Nanobody design against a glucose-specific phosphotransferase IIA component

The target is the glucose-specific phosphotransferase enzyme IIA component from Actinomycetes, part of a bacterial sugar uptake system. Its site combines a stretch of helix and loop, exposed strands and neighboring loops with acidic side chains. The binder is a 115-residue nanobody. All structures and outcomes here are computed, so every effect on binding is a prediction, not a measurement.

Target sequence: MLDLLRKWKRQIVGETHMEPHVAHEALYRPVQGRAVDITEVPDPVFAQKIMGDGFAVLPDEGVFRAPVAGELVLVAETMHAFAIRTDAGAEVLVHIGIDTVGLKGEGFTAHAQAGRWVQAGEPIISCDLRSQEAKVPSMITPVVVTNGDRFTMTGRNLSAANDGAVAVIVSN

Starting nanobody: QVQLQESGGGLVQPGGSLRLSCAASGSVSGILYMGWYRQPPGKQREWVATINRIGKTLYADSVKGRFAISRDNAKNTVYLQMNDLKPEDTAVYYCNAVLIDDESWGQGTQVTVSS

The predicted pose of the binder on its target:
């Protein structure tokens, strides 16, 4: 009886938390490098946030990792982009470089397949950074939340250490 | 798996107006942004305007101040209001929807601005 009443109270308190079910998803760099404001991307679809709010990384290396845990819902056929859906439903796109779709997969290697769950920091796509830099306008790598109608990026820290969160995704 | 149906094209005099519509159906929840392109006679298809899920817009310089893109989320429809039309706006206008790993195109609608 007492334990049932305590369980019942815990259920009521949990439901009465009445939080809007705010998800807090820390968002990390997909690649080592300098994090910069999304507005610095030399492509207006990213810079003007048409794809969504985000940040970008000027990479120092060629290993692009999951910036957040979730389901890997896309690895582009040309391996220039991948997308993750978090447990809360946030959709995070990593776009590797600018005009890199035109490389038609040359110089990229996929390390994970769409449809599986990945952890933050897990390698997804790699390339020889210096080789790719010679072929495209920039290897700057936007990281965007594509469903901004449901999720907001906040808590930006572009100076974060390599293992530190650059932003937080919260549900609206 | 998104289908797009344009309508609203036609013949108009210089200085006139037209409103194009693009109704989207199918897997519409996956659309990241939609837009309009046009193909003038004998020329390559060129970008005109874009609108995203939250209503942010972007325009080609040639149409800024004359064209307005908008959306009705309840109808999954995007509009292009074209004002102060000029002969050089004559083209087939195509609706486009961009998904995370795909894109869809409408069949096109003809706009003719005759002097």
């Amino acid at each position: 009886m007492l334990d049932l009443l305590r369980k019942w109270k815990r259920q009521i308190v949990g439901e009465t938390h009445m939080e809007p079910h705010v998800a807090h998803e820390a968002l990390y760099r997909p690649v080592q490098g300098r994090a910069v404001d999304i507005t610095e991307v030399p492509d207006p679809v990213f810079a003007q946030k048409i794809m969504g709010d985000g940040f970008a990384v000027l990479p120092d290396e060629g290993v692009f990792r999951a910036p957040v845990a979730g389901e890997l819902v896309l690895v582009a056929e040309t391996m220039h982009a991948f997308a993750i859906r978090t447990d809360a439903g946030a959709e995070v796109l990593v776009h590797i470089g600018i005009d890199t779709v035109g490389l038609k997969g040359e110089g990229f290697t996929a390390h994970a397949q769409a449809g599986r769950w990945v952890q933050a920091g897990e390698p997804i796509i790699s390339c020889d950074l210096r080789s790719q830099e010679a072929k495209v306008p920039s290897m700057i790598t936007p990281v965007v939340v594509t469903n901004g109608d449901r999720f907001t990026m906040t808590g930006r820290n572009l100076s974060a250490a390599n293992d530190g969160a650059v932003a937080v995704i919260v549900s609206n | 798996q998104v289908q797009l149906q344009e309508s609203g094209g036609g013949l108009v005099q210089p200085g006139g107006s037209l409103r194009l519509s693009c109704a989207a159906s199918g897997s519409v929840s996956g659309i990241l942004y939609m837009g309009w392109y046009r193909q003038p006679p004998g020329k390559q298809r060129e970008w005109v305007a874009t609108i995203n899920r939250i209503g942010k817009t972007l325009y080609a310089d040639s149409v800024k101040g004359r064209f307005a893109i908008s959306r009705d989320n309840a109808k999954n429809t995007v509009y292009l209001q074209m004002n102060d039309l000029k002969p050089e706006d004559t083209a087939v206008y195509y609706c486009n929807a961009v998904l995370i790993d795909d894109e869809s195109w409408g069949q096109g609608t003809q706009v003719t601005v005759s002097s």

Numbering runs sequentially along each chain, without an antibody scheme. Mutations are always in the binder, and each design is built on and compared with the best design so far. Initially, the binder's CDR1 lies near target Met51, CDR2 spans target Ile50 and Glu91, and CDR3 meets target Leu74.

Design 1. p.Tyr33Asp/p.Ile100Phe is expected to reduce affinity sharply and is dropped. Binder Tyr33 originally covers target Val45, Ile50 and Met51, while Ile100 rests against target Leu74. The variant cannot be placed reliably. A carboxylate probably suits that hydrophobic patch poorly, but the phenylalanine may also contribute.

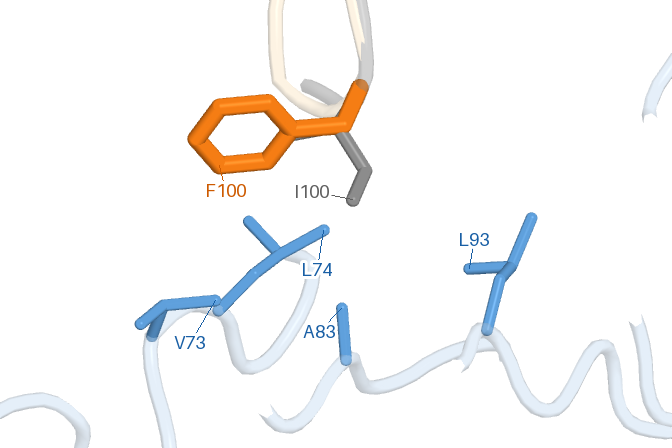
p.Ile100Phe laid onto the earlier pose near target Val73, Leu74, Ala83 and Leu93, with the old side chain gray, the new one orange and target residues blue. These views use one predicted model apiece and draw its polar contacts as dashes; the text counts only contacts that most of the models share.

Design 2. p.Leu32Val gives a predicted gain and is kept. Valine touches target Met51 and Thr146 just as leucine does, so its own contacts do not explain the result. Binder Ile100 now also reaches target Thr146, perhaps through a small change in seating.

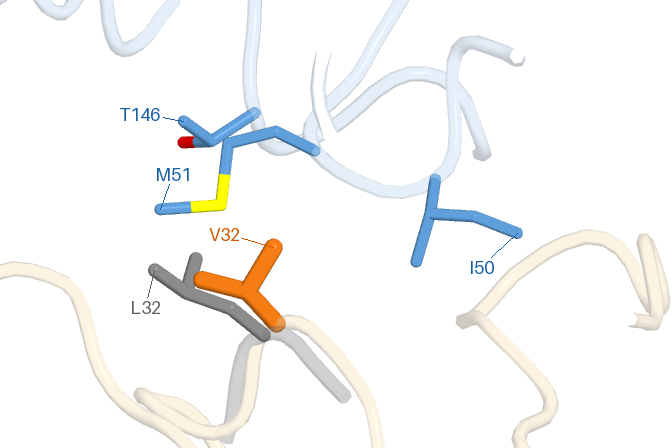
p.Leu32Val beside target Ile50, Met51 and Thr146.

Design 3. p.Val32Tyr/p.Leu58Met is predicted to stabilize the complex, and both mutations carry forward. Tyr32 retains target Met51 and Thr146. Met58 keeps leucine's contacts with target Gln48 and Ile50 and extends to Pro44 and Val45. Binder Ile100 gains target Ala76, Ala81 and a backbone hydrogen bond to His80. Meanwhile, binder Asn52 loses its hydrogen bond to target Lys49, and Arg53 loses target Asn147 and its salt bridge to Asp149. The broader nonpolar contact plausibly outweighs these losses, though neither mutation can be credited alone.

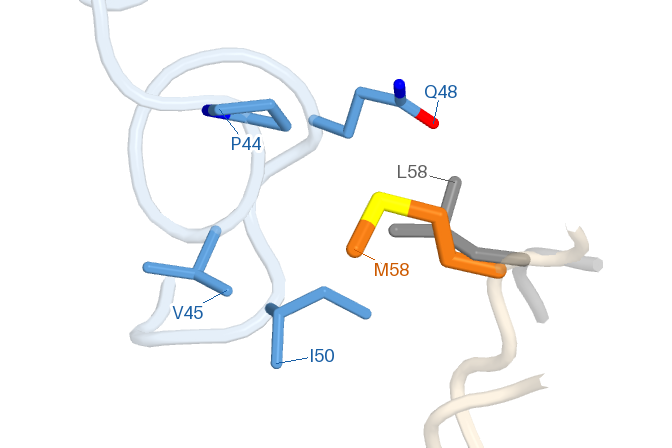
p.Leu58Met beside target Pro44, Val45, Gln48 and Ile50.

Design 4. With p.Met58Val, the nanobody is expected to be a weaker binder, so methionine stays. Valine holds target Ile50 but loses Pro44, Val45 and Gln48. It is presumably too short to span this surface.

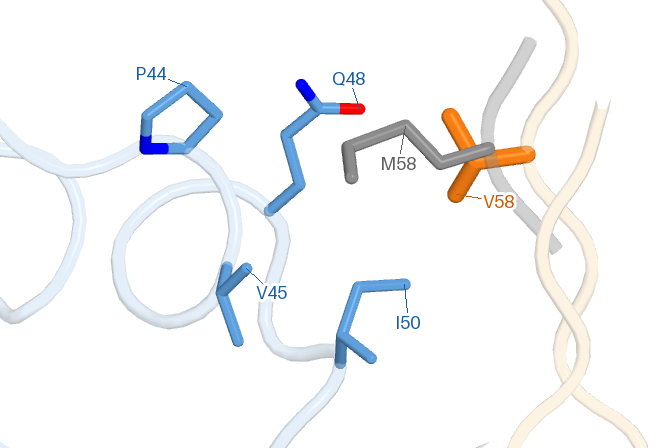
p.Met58Val with target Pro44, Val45, Gln48 and Ile50.

Design 5. p.Tyr32Phe/p.Met58Leu is inferior by the score and is set aside. Phe32 keeps target Met51 but loses Thr146, and Leu58 gives up target Pro44 and Val45. Either could matter, and a new contact between binder Thr50 and target Ile50 does not appear to compensate.

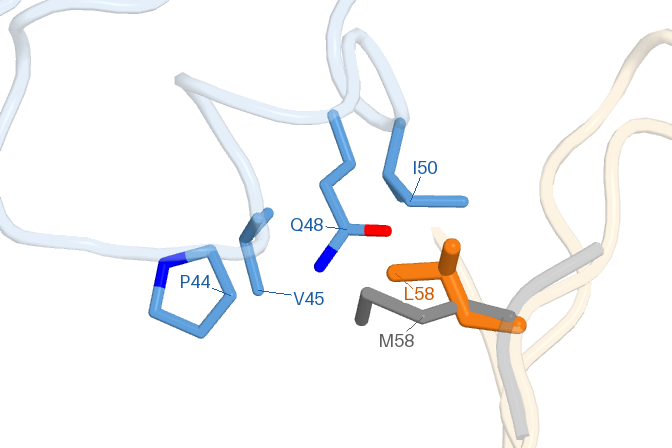
p.Met58Leu against target Pro44, Val45, Gln48 and Ile50.

Design 6. p.Thr57Val/p.Asp101Lys brings a large predicted loss and is discarded. Binder Thr57 only grazes target Ile50. Asp101, by contrast, now lies against target Ala76 and Glu77, hydrogen bonding to the Glu77 and Thr78 backbone and to Thr78 itself. Lysine might seem a better neighbor for Glu77, but it cannot accept hydrogen bonds as a carboxylate does. That is a plausible cause, although the pose is uncertain and Val57 is not tested separately.

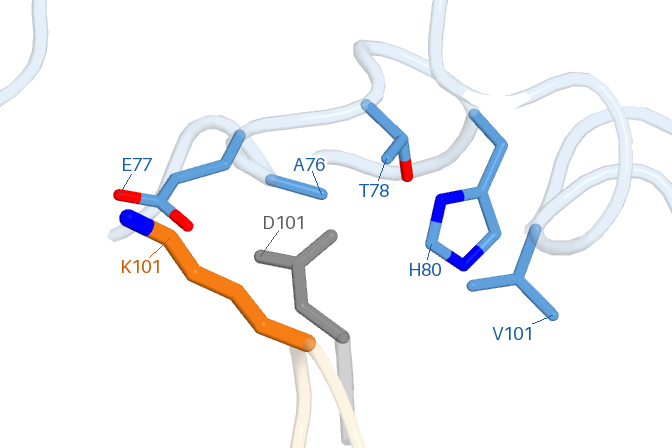
p.Asp101Lys laid onto the earlier pose near target Ala76, Glu77, Thr78 and His80.

Design 7. p.Met58Arg is predicted to destabilize the complex strongly and is not kept. Arginine hydrogen bonds to target Gln48 and still touches Ile50, but loses Pro44 and Val45. Binder Lys56 also leaves target Lys49, while Ile54 picks up target Asn147. Length alone seems insufficient at position 58, probably because a charged tip suits the nonpolar helix surface poorly.

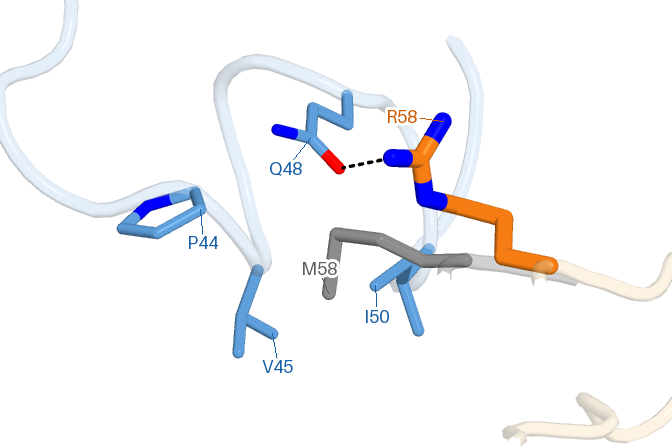
p.Met58Arg near target Pro44, Val45, Gln48 and Ile50.

Design 8. p.Ile54Tyr/p.Lys56Val is expected to enhance affinity and becomes the best design so far. Where isoleucine touches target Gly148 and Asp149, tyrosine adds Asn147 and a hydrogen bond to the Gly148 backbone. Val56 largely gives up lysine's contacts with target Lys49 and Ile50, while binder Thr50 meets target Ile50. Better coverage by the ring and removal of a positive charge beside target Lys49 could both help.

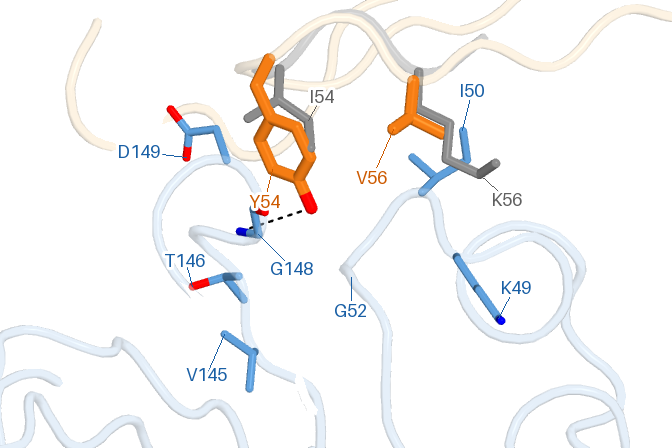
p.Ile54Tyr/p.Lys56Val among target Lys49, Ile50, Thr146, Gly148 and Asp149.

Design 9. p.Met58Trp/p.Ile100Val is far inferior by the score and is dropped. Tryptophan touches target Lys49 and Ile50, abandoning Pro44, Val45 and Gln48. Val100 retains target Leu74 but loses Ala76, Ala81, Leu93 and the hydrogen bond to His80. Binder Arg53 gains a hydrogen bond to target Thr146, but both hydrophobic patches are less well covered, and either may explain the result.

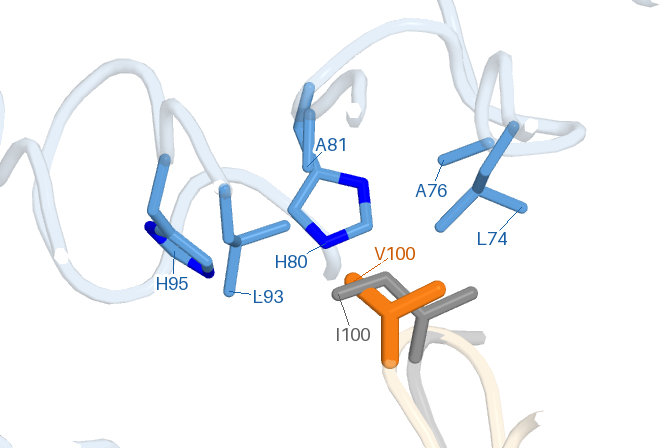
p.Ile100Val beside target Leu74, Ala76, His80, Ala81 and Leu93.

Design 10. p.Tyr33Trp is expected to make a much weaker binder, so tyrosine remains. No dependable pose emerges to compare with tyrosine's fit against target Val45, Ile50 and Met51. Aromatic character is apparently not enough, and the larger indole may not fit.

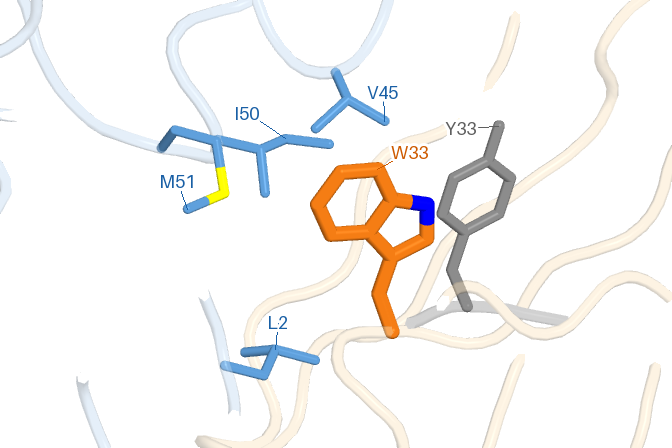
p.Tyr33Trp near target Val45, Ile50 and Met51.

Design 11. For p.Tyr33Glu/p.Asp101Leu the predicted loss is large, and neither mutation is kept. Glutamate replaces the ring covering target Val45, Ile50 and Met51 with a charge, and leucine has no side-chain partner for the hydrogen bonds at target Glu77 and Thr78. Both look like mismatches, but the uncertain placement leaves their shares unknown.

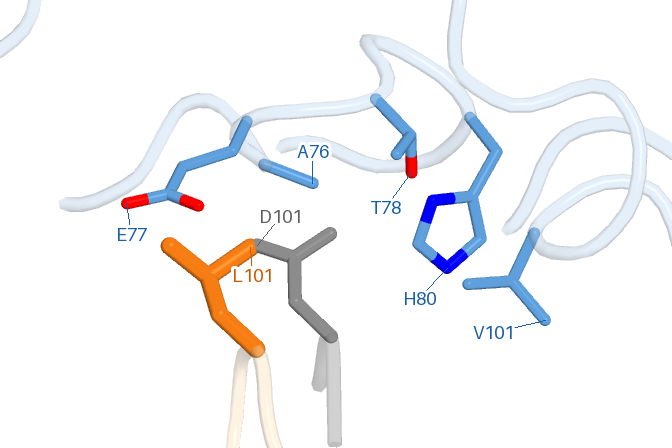
p.Asp101Leu laid onto the earlier pose by target Ala76, Glu77, Thr78 and His80.

Design 12. p.Arg53Glu is expected to reduce affinity greatly and is rejected. Arginine forms a salt bridge with target Glu91, whereas the variant has no reliable binding orientation. Reversing the charge likely turns attraction into repulsion.

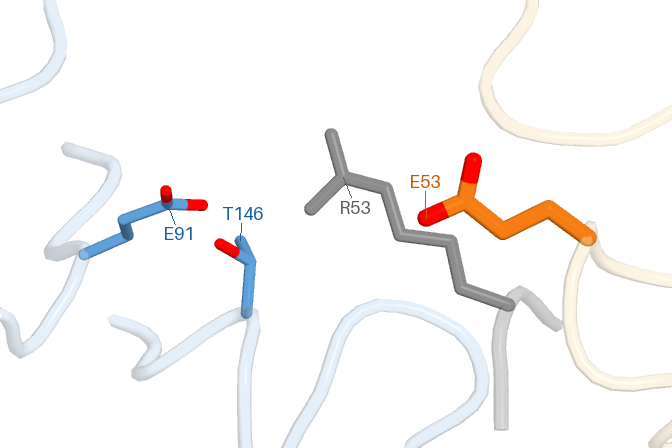
p.Arg53Glu with target Glu91 and Thr146.

Design 13. p.Tyr54Arg/p.Asp101Val is predicted to destabilize the complex severely and goes no further. It removes both the ring lying along target Asn147 to Asp149 and the carboxylate at target Glu77 and Thr78. Arginine could in principle pair with target Asp149, but the model is too uncertain to show this or to separate the mutations.

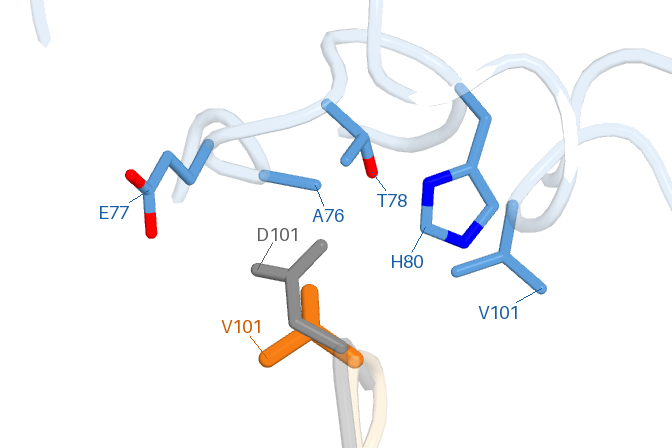
p.Asp101Val near target Ala76, Glu77, Thr78 and His80.

Design 14. p.Tyr54Met produces a large predicted loss, and tyrosine stays. Methionine still touches target Gly148 and Asp149 but loses Asn147 and the hydrogen bond to Gly148, while binder Val56 moves against target Ile50. This single mutation suggests that tyrosine's ring and hydrogen bonding offer something an aliphatic chain does not.

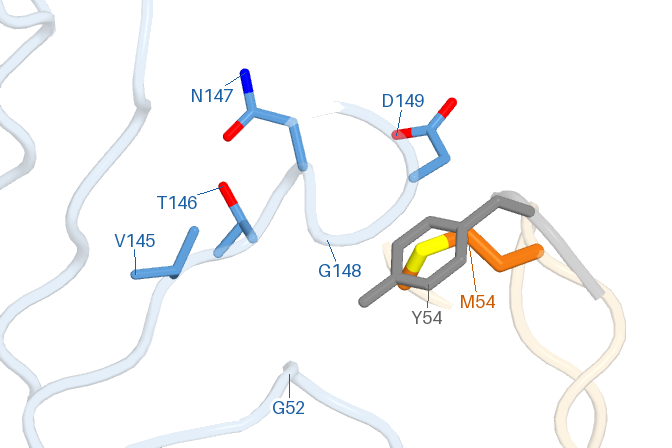
p.Tyr54Met beside target Asn147, Gly148 and Asp149.

Design 15. p.Met58Phe/p.Ile100Val is expected to be a far weaker binder and is discarded. Its pose is unresolved. As in design 9, a rigid ring may fail to follow methionine's path to target Pro44 and Val45, and valine may underfill the patch around target Leu74 and Leu93.

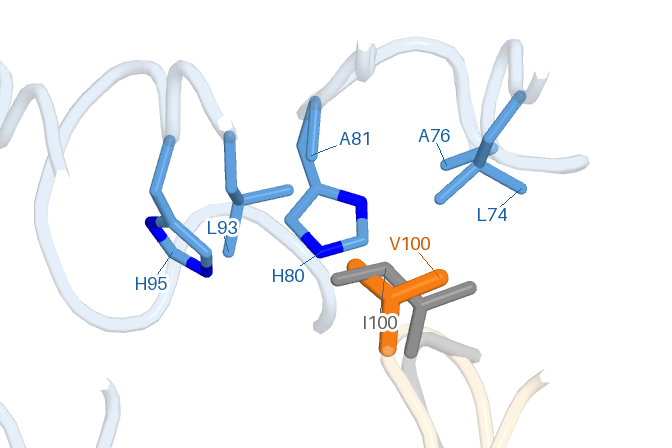
p.Ile100Val with target Leu74, Ala76, His80, Ala81 and Leu93.

Design 16. p.Met58Val/p.Asp101Ser is much inferior by the score and is not retained. It cannot be positioned with confidence. Val58 alone gives a smaller predicted loss in design 4, albeit in an earlier background, which suggests that serine adds to the damage. Its short hydroxyl side chain may not reproduce aspartate's hydrogen bonds to target Glu77 and Thr78.

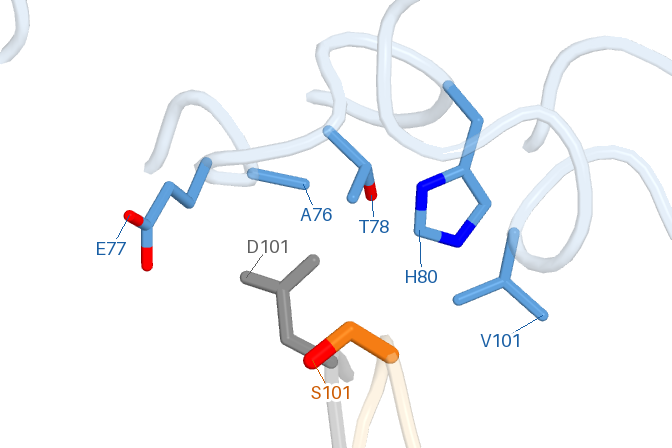
p.Asp101Ser near target Ala76, Glu77, Thr78 and His80.

The best overall is design 8, which differs from the start by p.Leu32Tyr/p.Ile54Tyr/p.Lys56Val/p.Leu58Met. It is expected to be a much stronger binder than the starting nanobody, and its interface is confidently modelled.

Final nanobody: QVQLQESGGGLVQPGGSLRLSCAASGSVSGIYYMGWYRQPPGKQREWVATINRYGVTMYADSVKGRFAISRDNAKNTVYLQMNDLKPEDTAVYYCNAVLIDDESWGQGTQVTVSS

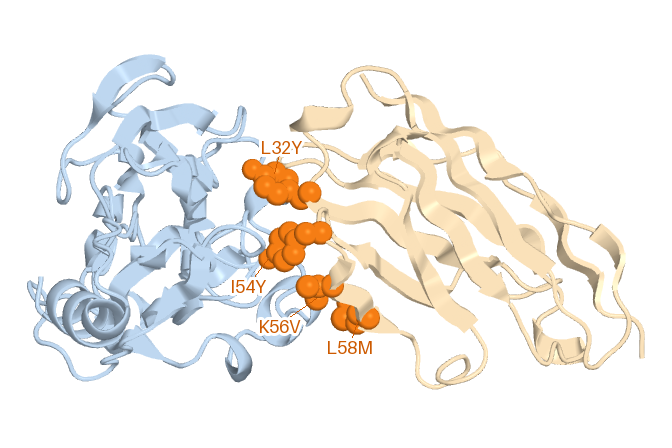
The whole final complex, with the target pale blue, the binder pale orange and side chains that differ from the start as orange spheres.

For this target, the predictions favor close coverage of the hydrophobic surfaces, flanked by specific polar contacts. Around target Val45, Ile50 and Met51, they favor binder Tyr33 and a long, flexible, nonpolar Met58 that reaches target Pro44. Binder Tyr32 spans target Met51 and Thr146, and Asn52 hydrogen bonds to the target Ile50 backbone. In CDR2, they also favor a positive Arg53 opposite target Glu91 and Tyr54 along the target Asn147 to Asp149 loop, while position 56 needs little contact. In CDR3, they favor Ile100 against target Leu74, Ala76, Ala81 and Leu93, and Asp101 hydrogen bonded to the target Glu77 and Thr78 loop despite the like charge, though both preferences rest on paired mutations.

The changes to avoid, by these predictions, are tryptophan at binder position 33, an acid at 53, methionine at 54, and a short or positively charged side chain at 58. Acids at 33, aromatics at 58 and replacements at 100 or 101 also look unfavorable, but are seen only in combination with other mutations.